# Designing a minibinder for a response regulator receiver protein

The target is a response regulator receiver protein from Isosphaeraceae: MIATCSHTLLITADDPDARELLREILEPIGFRTWLAESGEQAIDIIRSTDIHLCLMEFHLPRLSGLEAARISRDIKADLPTILLTGEPDATLLRRALEARIYCVLPTPPTRDLVVYHVHRALRKVPPPRWNPSALPPPTDPPVPGSVTIPNGWRQP

The starting binder has 72 residues: MKTEEEKLREILKFLKYYLKMMRSIAKELLKEIEKAIEKGNDSFTLKSIKSYLDLMEYIFQEFKEFVDYLMK

In silico complex, binder last:
């Protein structure tokens, strides 16, 4: 029996096999899932449904997973997002942490890795400390591609 | 429950991902160091170097915490 879970997860991936993989990991352990094939669809679902956590691939059509996550936080500020990527990339990791993505995981992720991070994100366990070097206080976010790390990561 | 061999495989898969991420960070850090040497150093470049070091520390902690979880 799949127990009814109070938590509803949104899975966003262009590839239906990727969506199904994550659903097959998460639903048997008691989560409800919603599926989206694009960042735009994910945003529409977040606006209309009480989503507690997003799993989102970085490579999505039109709108990247990172940009979709930024828009989603404007709608629901306390919505944790886990970003999935096929290639480890320091620039992506930095941008994701600056955008307050909960963590970045490889795709395809292992079952234990997904379950571990989903439970931690739902319990609001802080990720390992990310503490960008002290930067001038920003008036606006830096342009993408800048080497500057926004100081706002250090403040409540 | 997992066997010791299954736990080891999980750790090794994540170690591979971790090392590839560290390699990417080191590549960007080296680029910033080369810029600092060429330009005669400025505070913007030094802050960028520090940020990549902080990113390395972050990845280190992520790996350690997951390994601790698997070893429980």
């Amino acid at each position: 029996m799949i127990a009814t879970c109070s938590h509803t997860l949104l899975i966003t991936a262009d590839d239906p096999d990727a969506r199904e993989l994550l659903r097959e990991i998460l639903e048997p352990i008691g989560f409800r899932t919603w599926l989206a094939e694009s960042g735009e669809q994910a945003i529409d679902i977040i606006r209309s449904t009480d989503i507690h956590l997003c799993l989102m691939e970085f490579h999505l059509p039109r709108l990247s997973g990172l940009e979709a996550a930024r828009i989603s936080r404007d709608i629901k500020a306390d919505l944790p997002t886990i970003l999935l990527t096929g290639e480890p990339d320091a620039t992506l990791l930095r941008r994701a942490l600056e955008a307050r993505i909960y963590c970045v995981l490889p795709t395809p992720p292992t079952r234990d890795l997904v379950v571990y991070h989903v439970h931690r994100a739902l319990r609001k366990v802080p990720p390992p400390r990310w503490n960008p070097s002290a930067l001038p206080p920003p008036t606006d976010p830096p342009v993408p591609g800048s080497v500057t790390i926004p100081n706002g990561w250090r403040q409540p | 429950m997992k066997t010791e061999e299954e736990k080891l495989r999980e750790i090794l898969k994540f170690l591979k991902y971790y090392l590839k991420m560290m390699r990417s960070i080191a590549k960007e850090l080296l680029k910033e160091i080369e810029k600092a040497i060429e330009k005669g150093n400025d505070s913007f470049t030094l802050k960028s170097i520090k940020s990549y070091l902080d990113l390395m520390e972050y990845i280190f902690q992520e790996f350690k915490e997951f390994v601790d979880y698997l070893m429980k």

The binder's two helices lie across a site that includes a nonpolar patch around P88, L93 and P106, a loop carrying T110, and a helix bearing D112, L113, Y116 and R120. Every residue numbered above 72 belongs to the target, and all other numbers refer to the binder.

All structures and binding outcomes here are computed, not measured. Each design is compared with the reference, the best design so far, beginning with the starting binder.

## The first helix and the surface around P106

What does K13Y do in the first helix?

Prediction: this design is expected to be a stronger binder. Lysine only grazes T110, whereas tyrosine packs against P106 and T110 and hydrogen-bonds to the P108 backbone. Its ring and hydroxyl seem well matched to a proline-rich surface with exposed backbone. This becomes the reference.

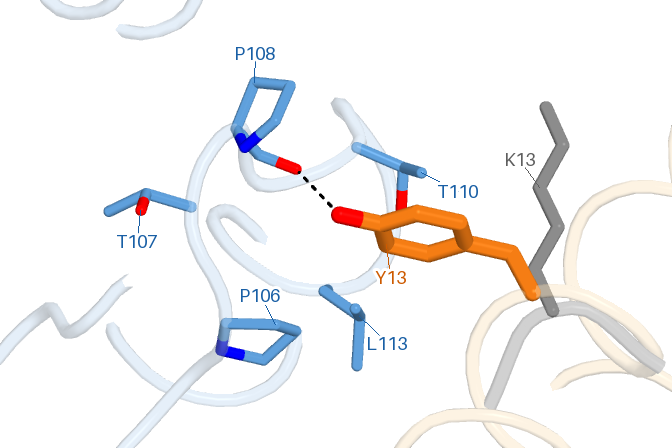
K13Y near P106, P108 and T110, with the old side chain gray, the new one orange and target residues blue. These views use one predicted model apiece and draw its polar contacts as dashes; some don't hold up in repeat predictions, and the text doesn't count them.

How does M21R+Y52E+F66M+Y69F fare across both helices?

Prediction: computed binding goes down sharply, and no reliable complex emerges. In the reference, M21 touches P88, D89 and L93, Y52 meets R94, and F66 and Y69 rest on Y116. Placing arginine against a largely nonpolar patch may be costly, but any of the four swaps could contribute.

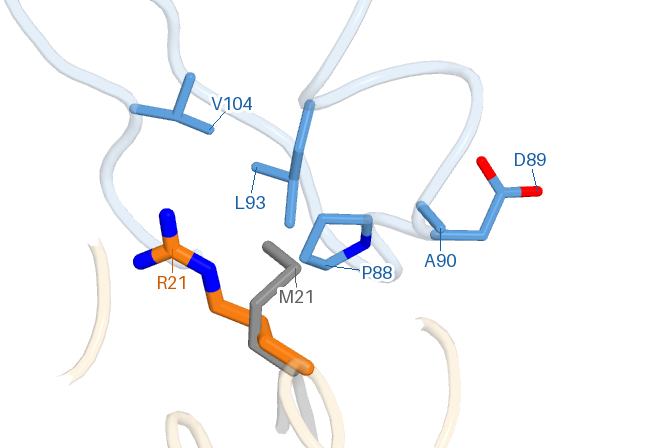
M21R near P88, D89 and L93.

What happens with K2L+Y17F+L55M+Q61S?

Prediction: predicted binding is improved. F17 gives up tyrosine's hydrogen bond to the V104 backbone but adds T85 and V104 to its packing against P88, L105 and P106. M55 reaches A90 as well as L93 and R94, S61 touches P128, and L2 stays against D112 without lysine's salt bridge. Broader packing may outweigh the lost polar bonds. All four carry forward.

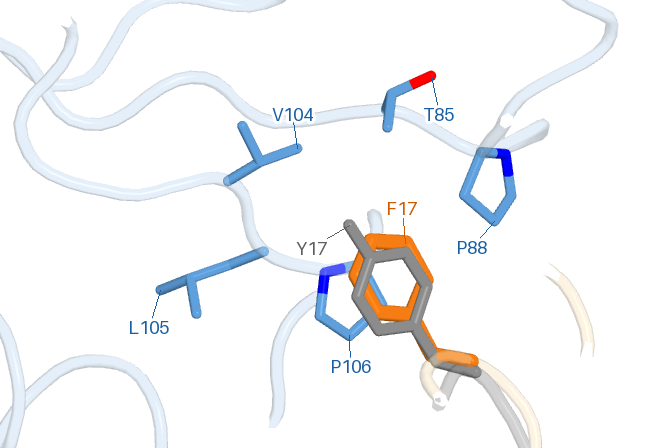
Y17F near T85, V104 and P106, with the old binder laid onto the new pose.

What about F17I+E65L, one swap in each helix?

Prediction: the pair is predicted to be very harmful, leaving the binder's placement uncertain. Branched isoleucine probably cannot cover the same surface as the ring, and leucine cannot replace E65's salt bridge with R120. The two effects cannot be separated.

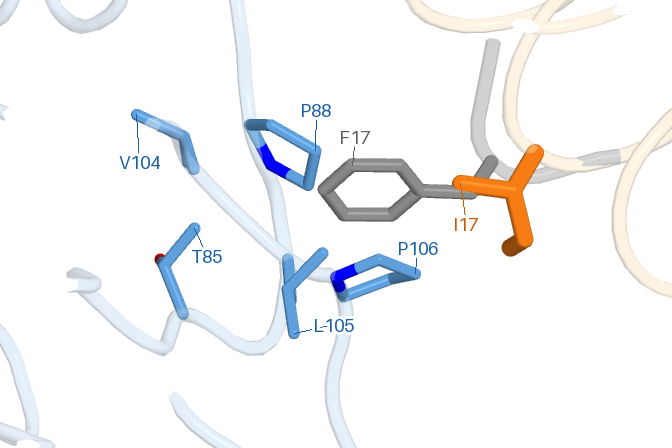
F17I near P88, V104 and P106.

And E10S+Y13M+F17I+F44V?

Prediction: this is expected to be a far weaker binder, again without a dependable structure. It removes both rings that lie on P106 at positions 13 and 17, and shortens residue 10, which hydrogen-bonds to T110 and D112. F44 hardly meets the target, so the other swaps are likelier causes.

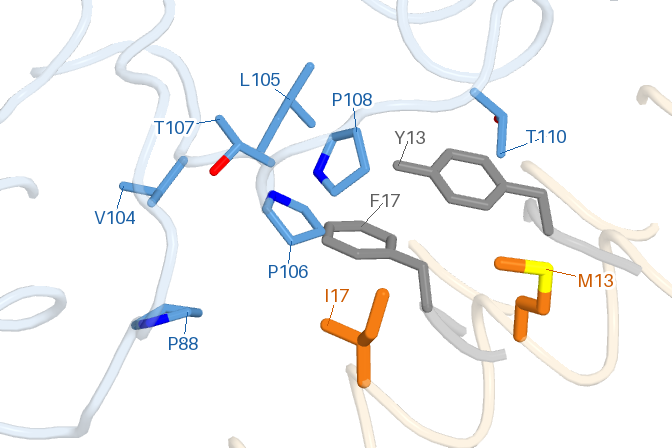
F17I and Y13M near V104, P106 and T110.

## The periphery and the region around D112

Does E32Y make a difference?

Prediction: predicted binding is essentially unchanged. Neither side chain makes lasting contact with the target, so the added ring has no evident partner. The reference keeps E32.

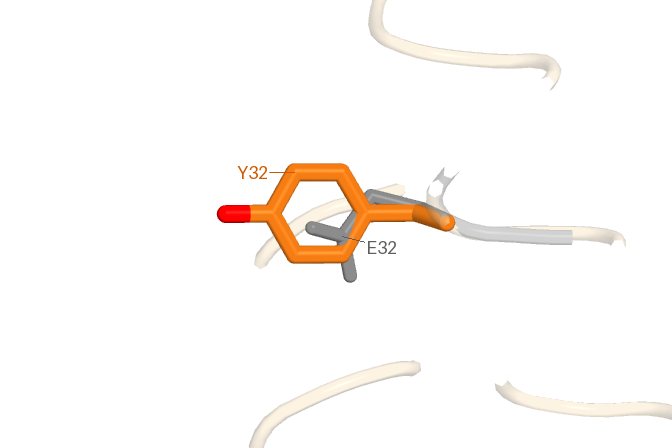
E32Y, with the old binder laid onto the new pose and no target residue close enough to draw.

What follows from E10N+D42Y+Y52A+L70M?

Prediction: computed binding goes up. N10 keeps the hydrogen bond to T110 and removes a negative charge beside D112. M70 packs on D112 as leucine did, while positions 42 and 52 make no steady contact. The binder also shifts: Y13 reaches L113, E28 and S51 bond to R94, and contacts with P128 disappear. No single swap can take the credit, and the set becomes the reference.

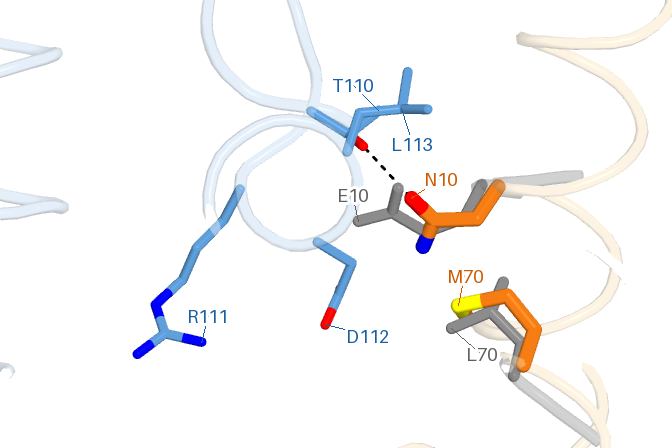
E10N and L70M near T110, D112 and L113.

Where does R9M+Y13L+E28L+M55V lead?

Prediction: predicted binding is greatly reduced, with no trustworthy arrangement of the chains. Leucine can supply neither Y13's hydrogen bond to P108 nor E28's bonds to T91 and R94. Valine also has less reach than M55, while R9 has no stable contact to lose.

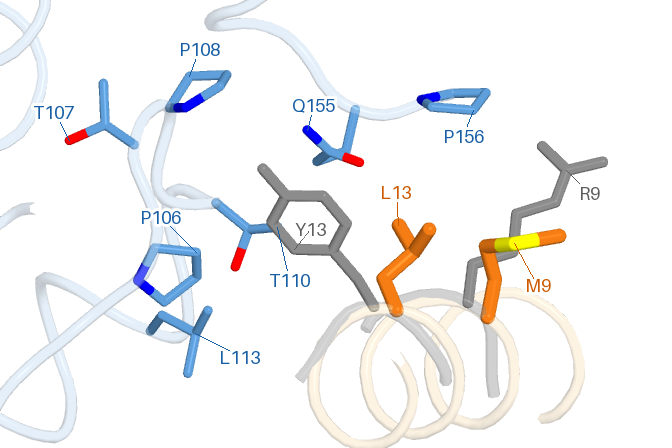
Y13L and R9M near P106, P108 and T110, with the variant laid onto the earlier design's pose.

## The central patch and its surroundings

How does the interface respond to L2I+F14I+F17N+F66L?

Prediction: computed binding falls steeply, and the binder shifts. Small, polar N17 loses all of phenylalanine's packing, I14 retains only P106, L66 leaves Y116, and I2 has no steady partner. Y13 also loses its hydrogen bond. Removing three rings together probably leaves too little nonpolar contact.

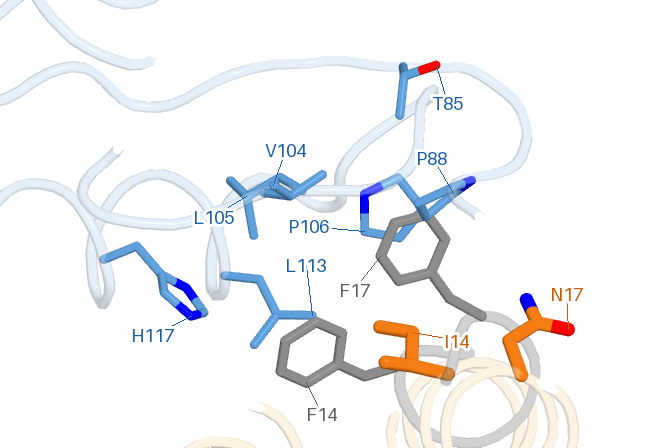
F14I and F17N near P88, L105, P106 and L113.

What comes of E32D+A36G, toward the end of the first helix?

Prediction: the pair is predicted to be helpful. Neither position contacts the target steadily before or after, so the contacts do not explain the gain. Both swaps enter the reference.

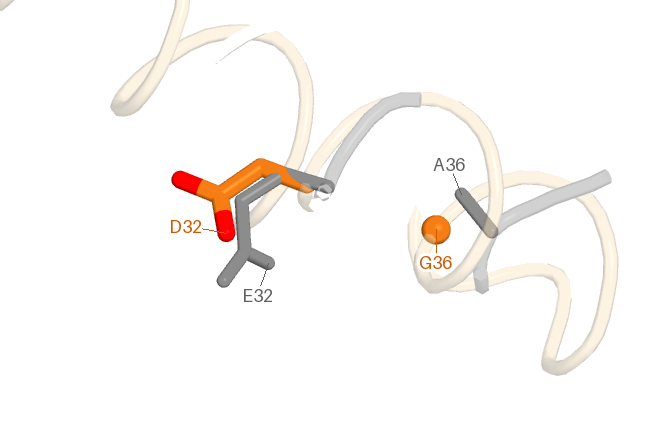
E32D and A36G, with the old binder laid onto the new pose and no target residue close enough to draw.

What is the effect of L2S+N10M+I25K+F66I?

Prediction: this design is expected to be a much weaker binder. M10 packs on D112 and L113 but loses asparagine's hydrogen bonds to T110 and D112. K25 still touches A90 but brings a positive charge near R94, where repulsion is plausible. S2 leaves D112, and I66 keeps Y116 but loses L113.

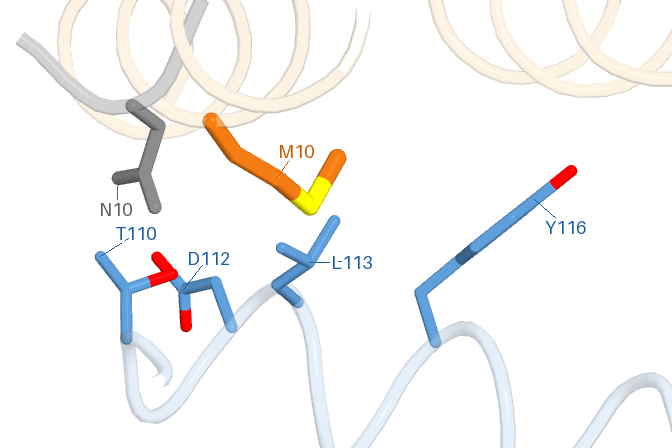
N10M near T110, D112 and L113.

How about F14Y+F17I+Y58R+E65D?

Prediction: predicted binding is strongly reduced. I17 holds on to P106 alone. R58 keeps L97 but loses tyrosine's packing on L93 and W153 and its hydrogen bond to the V104 backbone. Y14 trades packing on L105 and P106 for a hydrogen bond to H117, and D65 preserves the R120 salt bridge. Thinner nonpolar packing is the likely cost.

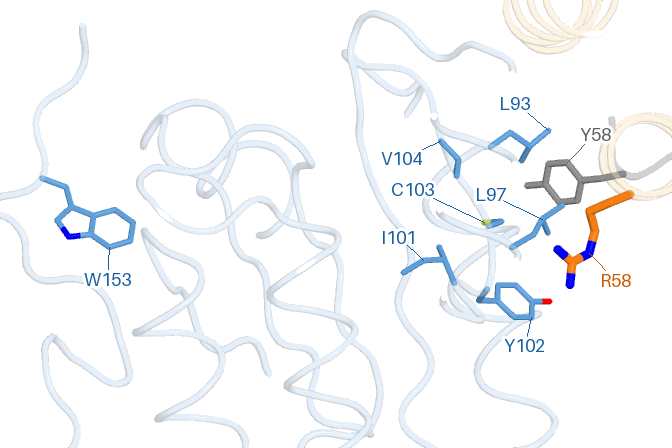
Y58R near L93, L97, V104 and W153.

What does N10E+F14A+M21L+E28Q do?

Prediction: computed binding stays about level, so the reference stands. A14 loses nearly all its packing, Q28 loses the bonds to T91 and R94, and E10 returns a negative charge beside D112 while still bonding to T110. The binder shifts, L21 adds D89, and E65 bonds to Y116, which may compensate. F14 and the E28 salt bridge therefore look dispensable, at least in this combination.

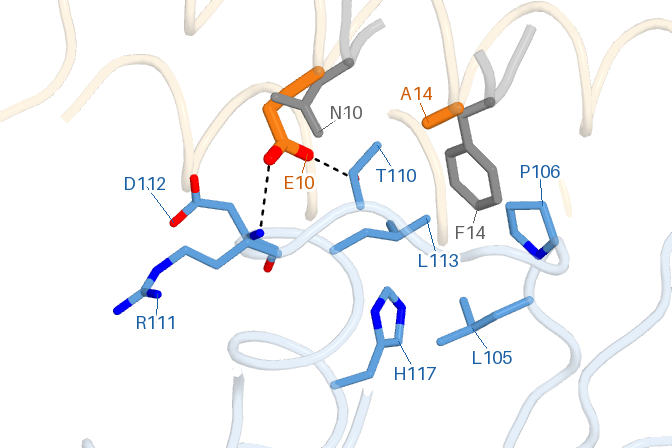
N10E and F14A near T110, D112 and L113.

And F17H+M21L+E62L+F66W?

Prediction: these swaps are predicted to be harmful. H17 keeps most of the ring's contacts and bonds to the V104 backbone, but loses T85. L62 merely packs on H117, where glutamate bonded to both H117 and R120. L21 adds D89 and W66 adds D112, apparently too little to offset a more polar ring and a lost charge pair.

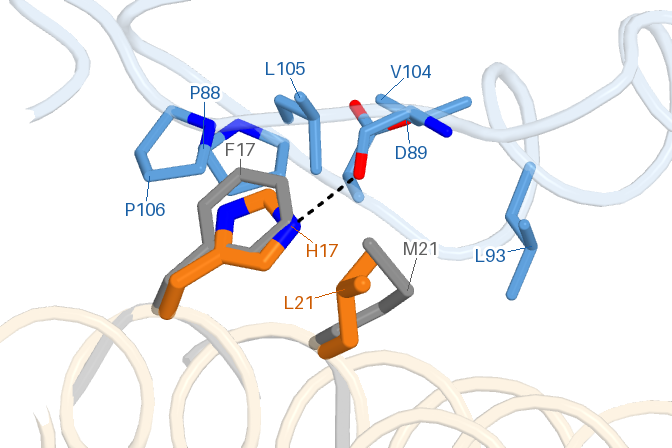
F17H and M21L near P88, L93 and V104, with the old binder laid onto the new pose.

## The second helix and the surface around L93

Does D54S matter?

Prediction: the swap is predicted to be harmless, with no clear gain. Aspartate only brushes L97 and serine has no steady partner, suggesting a peripheral position. The reference keeps D54.

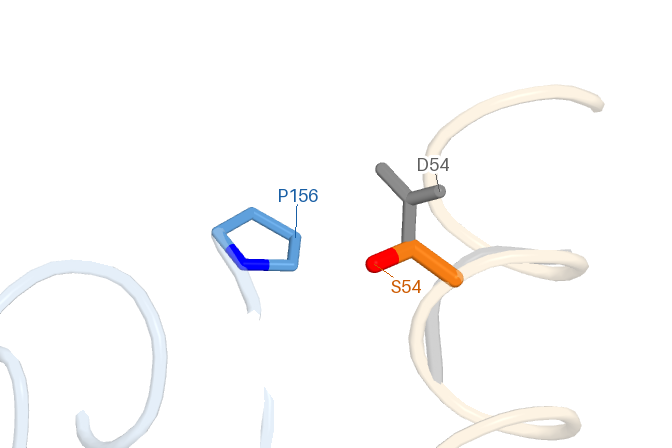
D54S with target residue P156.

What happens with F17M+I59W?

Prediction: computed binding goes down a long way. M17 retains all of phenylalanine's partners except T85, and W59 extends from L93 to A96, L97, C103 and V104. However, I25 and M55 lose A90, and E28 loses T91. Tryptophan may crowd the interface, or flexible methionine may fit less well than a ring. A side chain with more partners does not guarantee better predicted binding.

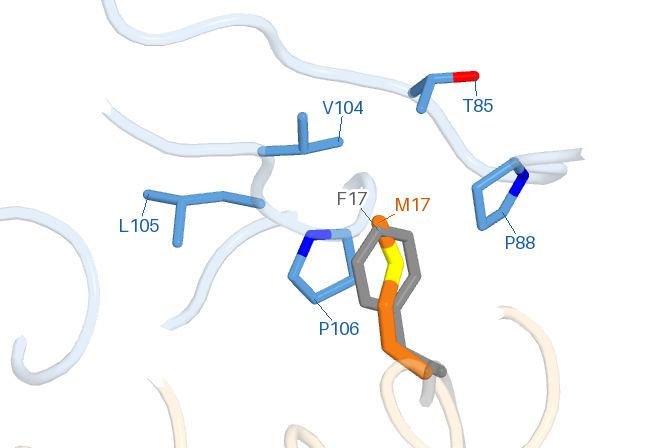
F17M near T85, P88, V104 and P106.

## What this target wants from a binder

The best design is the reference reached with E32D+A36G. It is expected to be a far stronger binder than the start, and its modelled interface is confident: MLTEEEKLRNILYFLKFYLKMMRSIAKELLKDIEKGIEKGNYSFTLKSIKSALDMMEYIFSEFKEFVDYMMK

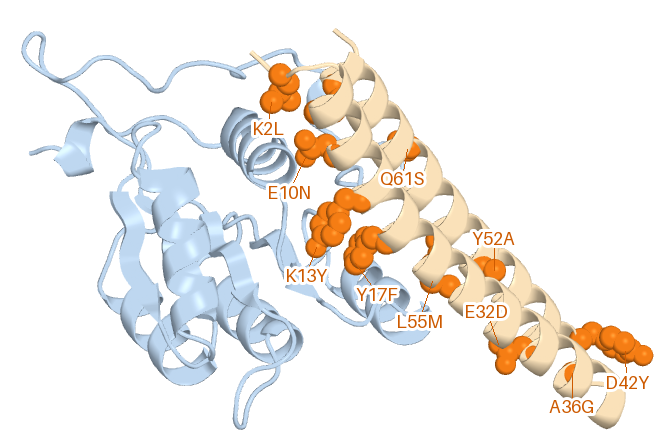
The final complex, with the target pale blue, the binder pale orange and side chains that differ from the start as orange spheres.

The predictions favor two aromatic side chains beside P106: tyrosine at 13, which also bonds to the P108 backbone, and phenylalanine at 17. Y13 is the only gain traced to a single swap. Every design that replaces F17 has lower predicted binding, though each carries other swaps too.

Around L93, the predictions favor nonpolar M21, M55 and I59, with Y58 supplying both a ring and a hydrogen bond. F66 covers L113 and Y116. At the edges, they favor a hydrogen-bonding side chain at 10 for T110, and acidic residues at 62 and 65 for R120.

They argue against losing the rings at 13 and 17, placing positive charges at 21, 25 or 58, and putting tryptophan at 59. Because these warnings come from combined swaps, each remains an inference.